# Substitutions in a nanobody against C-X-C motif chemokine 3-like

The target was C-X-C motif chemokine 3-like from Chondrichthyes.

Target sequence: MNCKLQIATLLALILVCAHFPEASAVPRCLCLNFIERVPKKFVKDFLIIPKSSHCTKTQIILTISKGSRVMEACLNSELDQGMELITCWNRINHDIGRKEECIRPRRTRTPK

Starting nanobody, numbered sequentially along the chain: EVQLVESGGGLVQPGGSLRLSCAASRFNIELRNMYWVRQAPGKGLEWVSEIEADEDEPKYPDSVKGRFTISRDNAKNTLYLQMNSLRPEDTAVYYCAASRGYSKGPPGLSNIAYRGQGTLVTVSS

In silico complex, binder last:
């Protein structure tokens, strides 16, 4: 094979790998089903994953502690509790150090 | 796939008892209001028990209060209905059902997201 043909063969191999590089890692939605509301007192943490081409809904993954059990649940992002959480998360500019403000919002009257 | 599978139905004489079980898979029953509902021949769905996600408080209509007891075993992800002092009018297909999520207020059939296949209870001499 001449030099040009060897380079083209190598590029073709790279392109084939690039076309299937992560078939086993093709992104799937982490949330398969959604809960509309959970008691806030059990919520310990949250993770918000924005929409993507593979997941058309914002995913809210809650870490929940009830009694001695710890579990995860997917909260519906298009209903009241989910929208409140997204609104708060955006208000704190996605600051991980301020997540507690969204988990345990202080009940305060805000005079104008 | 989310599934609810009921068992424990059968034929029983009036005054007898049955315990229904509902095994859940691929979701946690302890985060949802859970229901037993029934459908008698030729009739619509009727709720007969609820257990709330928050404090596990049971609720019953007057027709079964004092005779039926709902409970759940969170470690086994299983819902139960103990039915005592059964009457012929309790004859129905009994369904386990999961709510869309936690809510306060009266039990309602519109809040059901998942329902099992049902188990038949016949109360007859």
């Amino acid at each position: 094979m001449n030099c040009k043909l060897q380079i083209a063969t190598l590029l073709a191999l790279i392109l084939v790998c690039a076309h299937f590089p992560e078939a086993s890692a093709v992104p799937r939605c982490l949330c398969l089903n959604f809960i509309e509301r959970v008691p806030k007192k059990f919520v310990k943490d949250f993770l918000i994953i924005p929409k993507s081409s593979h997941c058309t809904k914002t995913q809210i993954i809650l870490t929940i502690s009830k009694g001695s059990r710890v579990m995860e649940a997917c909260l519906n992002s298009e209903l009241d509790q989910g929208m409140e959480l997204i609104t708060c998360w955006n208000r704190i500019n996605h600051d991980i150090g301020r997540k507690e403000e969204c988990i345990r919002p202080r009940r305060t009257r805000t005079p104008k | 796939e989310v599934q609810l599978v009921e068992s424990g139905g059968g034929l029983v004489q009036p005054g007898g008892s049955l315990r229904l079980s509902c095994a859940a898979s691929r979701f946690n029953i302890e985060l949802r209001n859970m229901y037993w509902v029934r459908q008698a021949p030729g009739k619509g769905l009727e709720w007969v028990s609820e257990i709330e996600a928050d404090e596990d408080e049971p609720k019953y209509p007057d027709s079964v209060k004092g005779r039926f007891t709902i409970s759940r075993d969170n470690a086994k992800n299983t819902l139960y209905l103990q039915m005592n002092s059964l009457r012929p009018e309790d004859t129905a297909v009994y369904y386990c059902a999961a709510s869309r999520g936690y809510s306060k207020g009266p039990p309602g059939l519109s809040n059901i997201a998942y329902r099992g296949q049902g188990t038949l209870v016949t109360v007859s001499s």

All structures were computer models, and every effect on binding was predicted from them rather than measured.

## 1. N28I+D54S+R100W

N28I+D54S+R100W was predicted to weaken binding greatly relative to the starting design. In the starting binder, N28 rested against target M71, D54 formed a salt bridge with target K41, and R100 shared a backbone hydrogen bond with target E36. The variant could not be placed reliably on the target. Removing charges beside oppositely charged target residues may have hurt, but no substitution could be singled out.

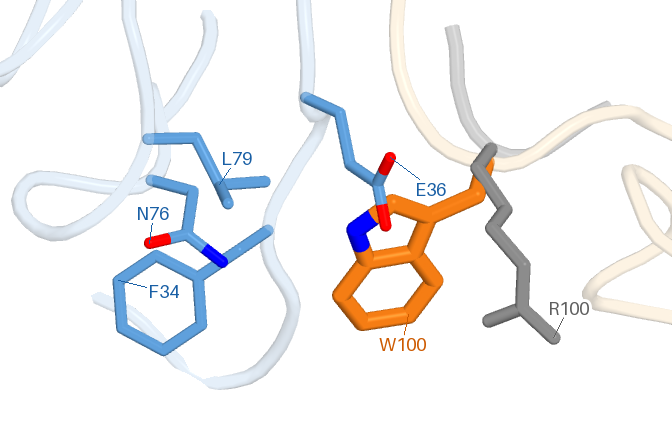
R100W overlaid on the earlier pose, with the old side chain in gray, the new one in orange, and target F34, E36, N76 and L79 in blue. Here and below, any dashes link polar atoms that lie close in one sampled model; the description keeps to bonds found in a majority of the models.

## 2. E30R+D54E+Y102R

With E30R+D54E+Y102R, the modelled interface deteriorated sharply. Binder E30 in CDR1 had paired with target R69, D54 in CDR2 with target K41, and Y102 in CDR3 had lain along target R37, V38 and P39. No dependable pose emerged, possibly because the new arginines brought positive charge to an already basic surface.

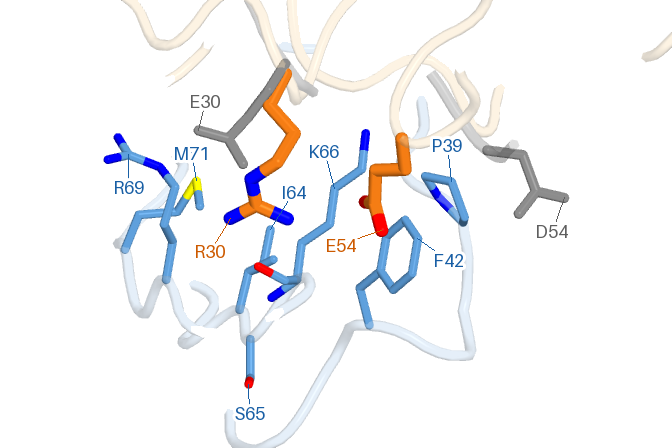
E30R and D54E overlaid on the earlier pose, near target P39, K66, R69 and M71.

## 3. A53P

A53P was expected to reduce affinity. Proline preserved the hydrogen bond from this CDR2 backbone to target K66 and added packing against target P39. Other contacts appeared too, including a salt bridge from binder R100 to target E36. However, binder D54 lost its salt bridge to target K41, and binder N28 and E30 lost their packing on target M71 and R69, respectively. The rigid ring may have shifted the fit at a cost that exceeded the gains.

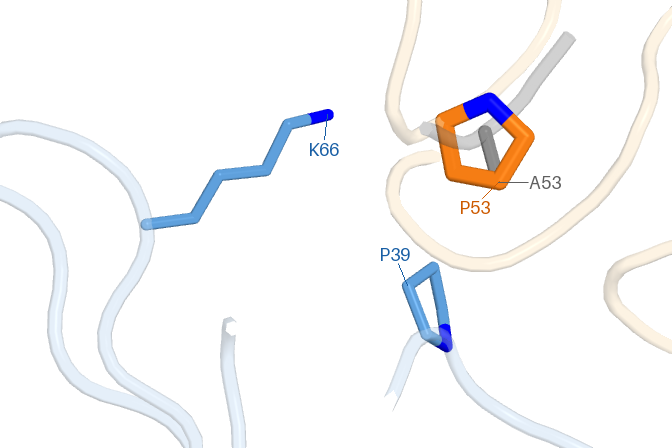
A53P with target P39 and K66.

## 4. N28L+E30V+R32N

A large drop in affinity was expected for N28L+E30V+R32N, all in CDR1. Binder N28 and E30 had both touched target M71, while binder R32 lay against target I35 and hydrogen-bonded to the backbone of target F34. Valine could not reproduce the salt bridge to target R69, and asparagine lacked the reach of arginine. Either might have mattered, but the variant's placement was too uncertain to tell.

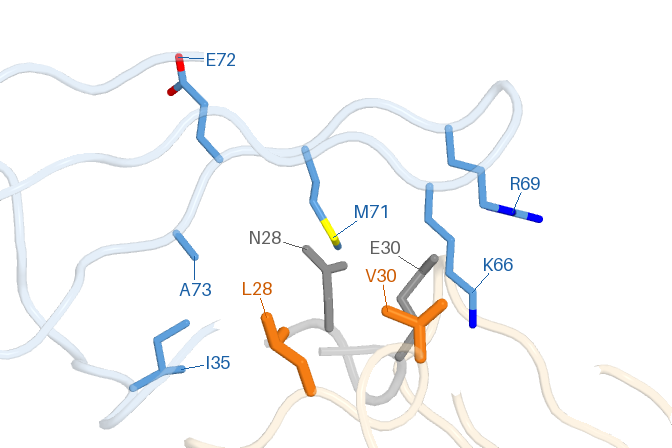
E30V and N28L with target I35, K66, R69 and M71.

## 5. N28I+A53P+N111R

N28I+A53P+N111R was predicted to weaken binding severely. Binder N28 had contacted target M71 and binder A53 target K66, whereas N111 in CDR3 had no consistent partner. No credible pose was found. Since A53P alone had done less harm, N28I, N111R or their combination with proline probably added to the loss.

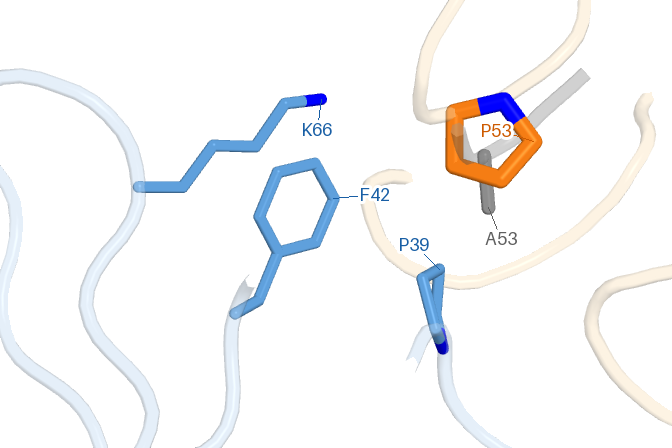
A53P in this variant, with target P39, F42 and K66.

## 6. E30A+G101D+Y102H

The modelled interface deteriorated greatly with E30A+G101D+Y102H. The substitutions removed the acidic partner of target R69, added a side chain at a CDR3 glycine that had only grazed target I35, E36 and R37, and shrank the ring beside target V38 and P39. Without a reliable pose, their effects could not be separated.

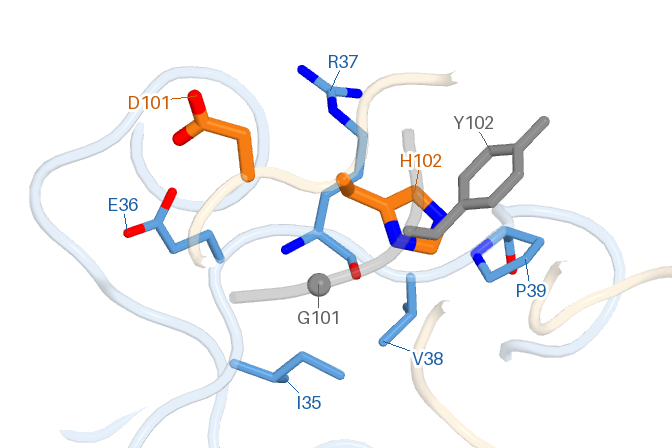
Y102H and G101D overlaid on the earlier pose, beside target I35 through P39.

## 7. D54W+R100H+G101V

D54W+R100H+G101V was expected to reduce affinity substantially. A bulky, neutral tryptophan replaced the aspartate paired with target K41, while CDR3 lost its arginine beside target E36 and the flexible glycine next to it. The binder had no well-defined position, perhaps reflecting both poorer charge matching and altered loop shape.

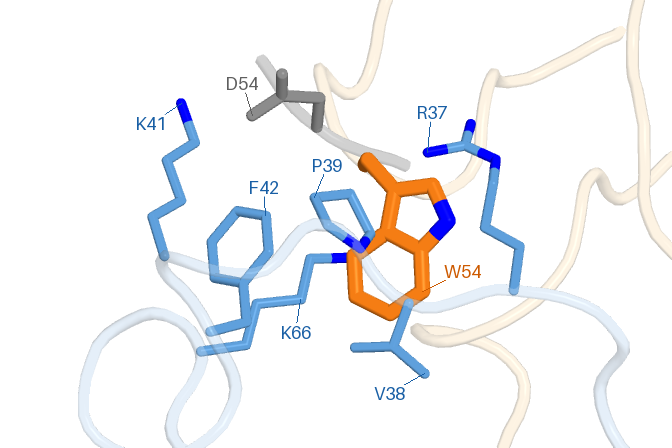
D54W with target R37, V38, P39, K41, F42 and K66.

## 8. D54E

On its own, D54E was predicted to weaken binding greatly. The aspartate had rested on target P39 and paired with target K41. Glutamate kept the charge and added just one methylene group, yet the variant gave no trustworthy pose. Keeping the charge was evidently insufficient in this sequence background, and the contacts did not explain why.

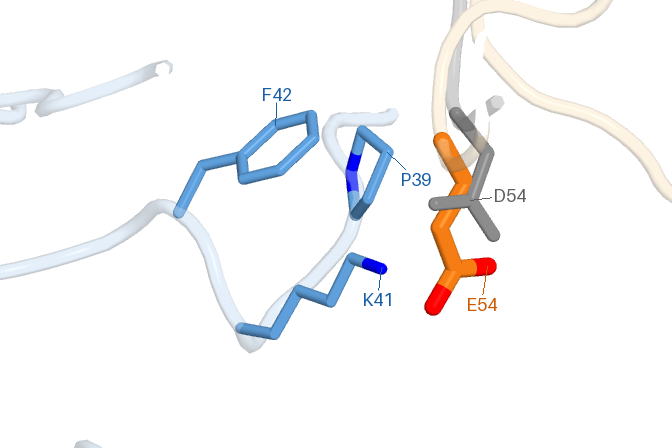
D54E with target P39, K41 and F42.

## 9. R100I

R100I caused a large deterioration of the modelled interface. The arginine had lain against target E36, joined to it by a hydrogen bond between their backbones. Isoleucine could in principle make the same bond, but no convincing pose remained. A long, positive side chain may have suited this acidic neighbor better than a hydrophobic one.

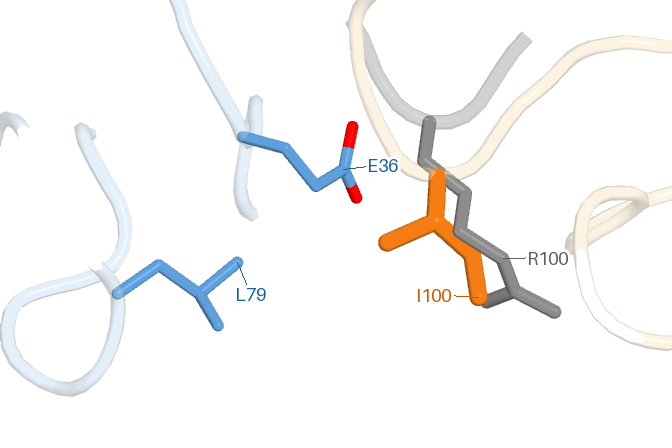
R100I with target E36 and L79.

## 10. Y102W

Y102W was expected to reduce affinity sharply. The tyrosine had covered target R37, V38 and P39 while its backbone hydrogen-bonded to that of R37. With tryptophan, the binder could not be positioned with confidence. Aromatic character alone seemed insufficient, suggesting that the particular size and shape of tyrosine mattered.

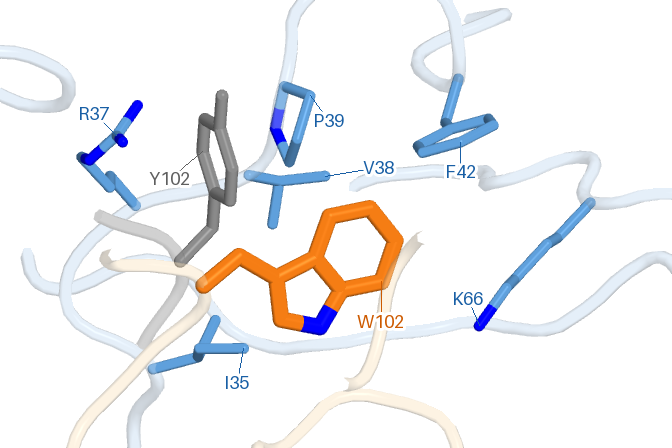
Y102W with target I35, R37, V38, P39, F42 and K66.

## 11. R32K+D54P+Y102V

Much weaker binding was predicted for R32K+D54P+Y102V. This variant altered the CDR1 contact with target F34 and I35, the CDR2 salt bridge to target K41, and the CDR3 packing along target R37 to P39. Its pose was unresolved, plausibly because every loop had been disturbed at once.

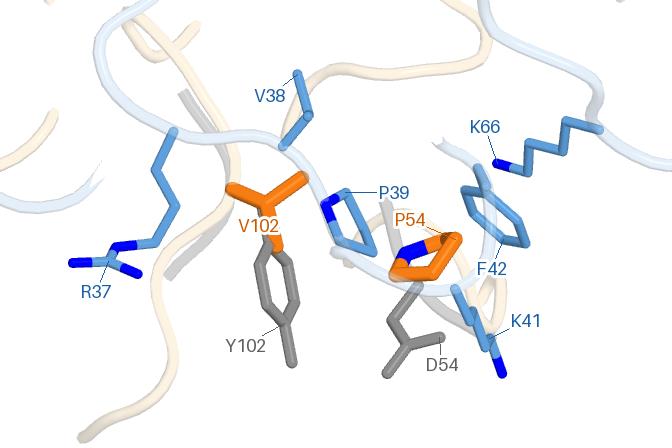
Y102V and D54P overlaid on the earlier pose, near target R37, V38, P39 and K41.

## 12. D54V

D54V was predicted to weaken binding considerably. Valine might have packed against target P39 as aspartate had, but it could not form a salt bridge with target K41, and no reliable pose was obtained. The result was consistent with a need for an acidic side chain here. The starting nanobody remained the best design so far.

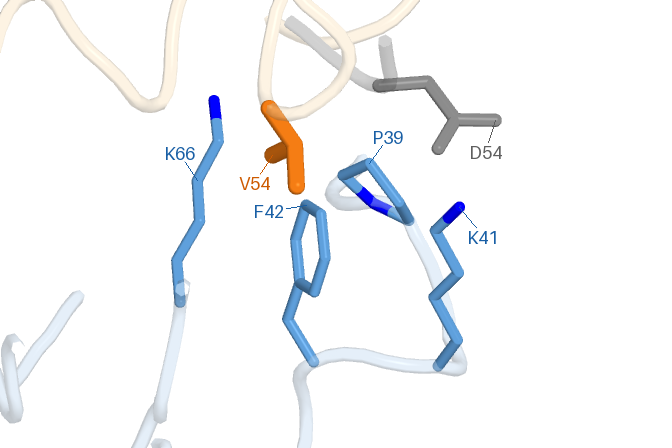
D54V overlaid on the earlier pose, near target P39, K41, F42 and K66.

## 13. N28H+E52D+D54E

N28H+E52D+D54E was predicted to strengthen binding and became the best design so far. Binder H28 retained the contact with target M71, and D52, like the glutamate before it, had no steady target partner. Binder E54 kept the contact with target P39 and the salt bridge to target K41, and now packed against that lysine as well. Elsewhere, binder E30 gained packing on target K66 and binder R100 a salt bridge to target E36, while binder R32 lost its hydrogen bond to target F34.

D54E alone had been strongly unfavorable, so its effect apparently depended on N28H, E52D or both. Shortening binder residue 52 may have helped CDR2 accommodate a longer residue 54, but no variant tested that pair alone.

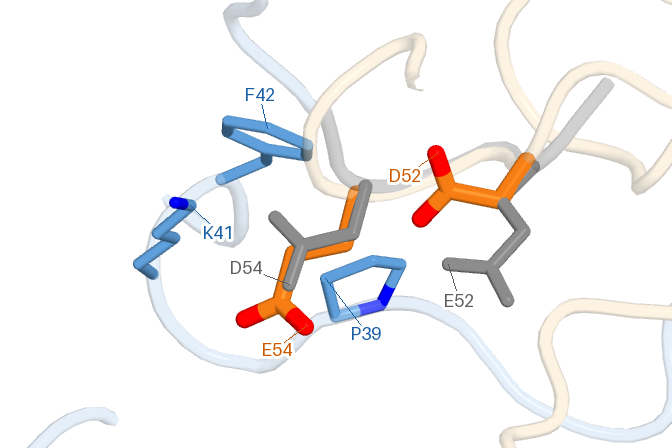
D54E and E52D with target P39, K41 and F42.

## 14. G101E

Added to the N28H+E52D+D54E design, G101E was expected to reduce affinity. Where glycine had hardly met the target, glutamate packed against target E36 and R37 and formed a salt bridge with R37. Gains elsewhere included binder R26 against target L32 and binder Y102 against target F42. However, binder E54 lost its packing on target P39 and K41, as did binder E30 on target K66. The new salt bridge seemed to come at the expense of the fit in the other loops.

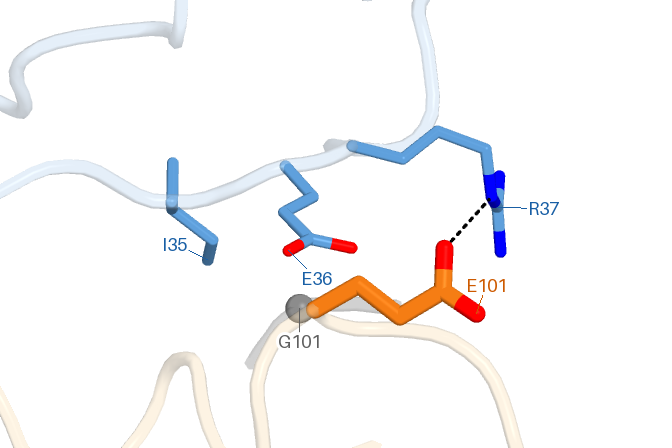
G101E with target I35, E36 and R37.

## 15. A53L

With A53L, the modelled interface deteriorated greatly against the best design so far. Leucine kept the hydrogen bond from its backbone to target K66 and reached target P39 and F42. Binder R32 recovered its hydrogen bond to target F34, while binder E30 lost its packing on target K66. These changes did not explain so large a loss, although together with A53P they suggested that the position favored a small side chain.

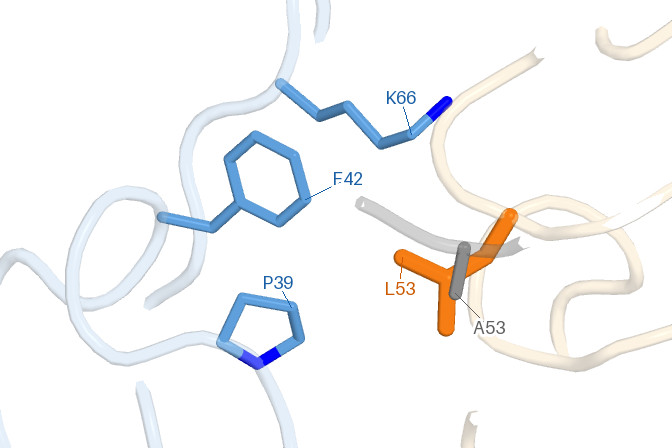
A53L with target P39, F42 and K66.

## 16. L31V+A53H+G101W

L31V+A53H+G101W was expected to reduce affinity greatly, and the binder adopted a different pose. Binder L31 had sat against target I64 and M71, but V31 met target L47 instead. Binder H53 lacked the hydrogen bond to target K66 or any other steady contact, and binder W101 only brushed target D45. A smaller hydrophobic anchor combined with extra bulk in the other loops may have made the original fit unfavorable.

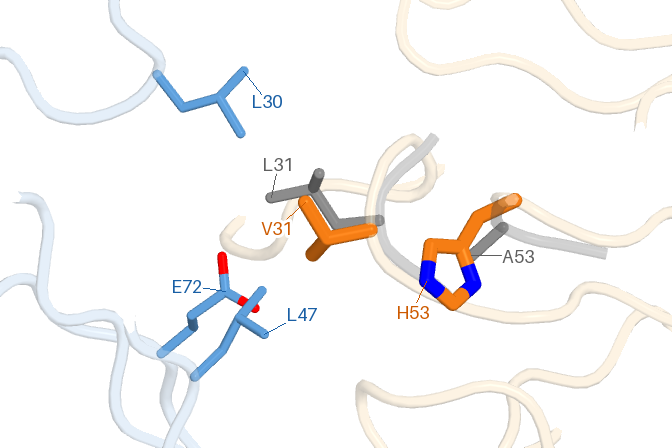
L31V and A53H with the earlier binder overlaid on the variant's pose, near target L30, L47 and E72.

## 17. S103V

S103V, added to the N28H+E52D+D54E design, was expected to enhance affinity and was retained. Neither serine nor valine at this CDR3 position made steady contact with the target. Binder R32 regained its hydrogen bond to the backbone of target F34, but that had also happened with G101E and A53L, so the contacts alone did not explain the gain. The branched valine may have acted indirectly by restricting the loop beside binder Y102.

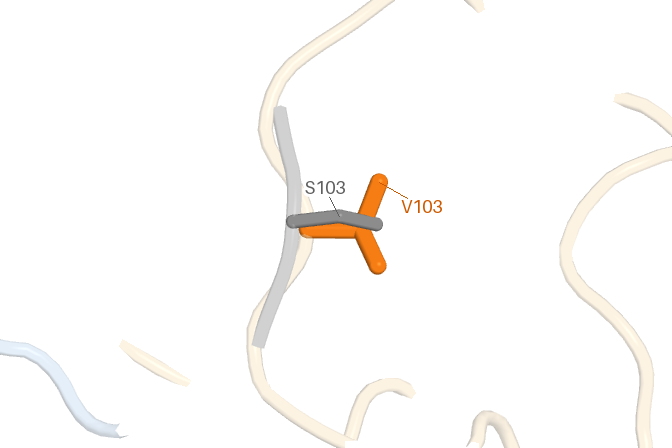
S103V, with no target residue near enough to be drawn.

## The best design and what the predictions favored

The best design overall carried N28H+E52D+D54E+S103V. It was predicted to bind far more strongly than the starting nanobody, and its interface was modelled with confidence.

Final sequence: EVQLVESGGGLVQPGGSLRLSCAASRFHIELRNMYWVRQAPGKGLEWVSEIDAEEDEPKYPDSVKGRFTISRDNAKNTLYLQMNSLRPEDTAVYYCAASRGYVKGPPGLSNIAYRGQGTLVTVSS

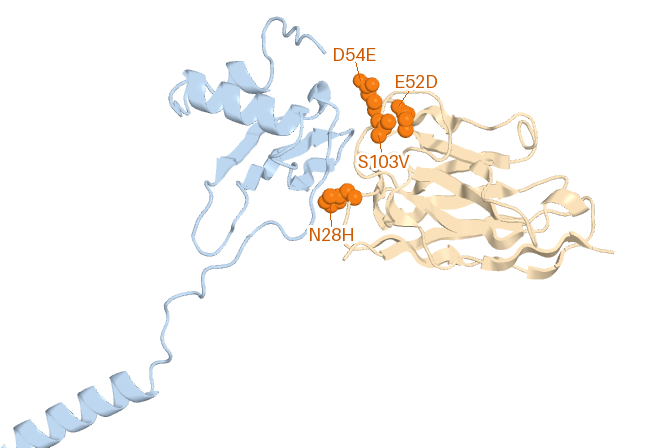
The final complex, with the target in pale blue, the binder in pale orange, and side chains that differ from the start as orange spheres.

The predictions favored acidic binder residues facing the target's basic side chains: E30 with target R69, E54 and E55 with target K41, and D56 with target K66. Glutamate at binder position 54 was favored only alongside H28 and D52, so these substitutions were best treated as a set. Packing complemented the charge pairs, with binder L31 on the hydrophobic target residues I64 and M71, and binder H28 also on M71.

Along the target loop from F34 to P39, the preferred binder offered long arginines at 32 and 100 and a tyrosine at 102, with the CDR3 backbone hydrogen-bonded to the backbone of target E36 and R37. Valine was preferred to serine at binder position 103, just outside the contact surface.

The predictions argued against removing the binder's acidic partners for target K41 and R69, although E30 was changed only in combinations. They also disfavored replacing binder R100 or Y102, and enlarging binder A53 or G101, even when the larger side chain made new contacts.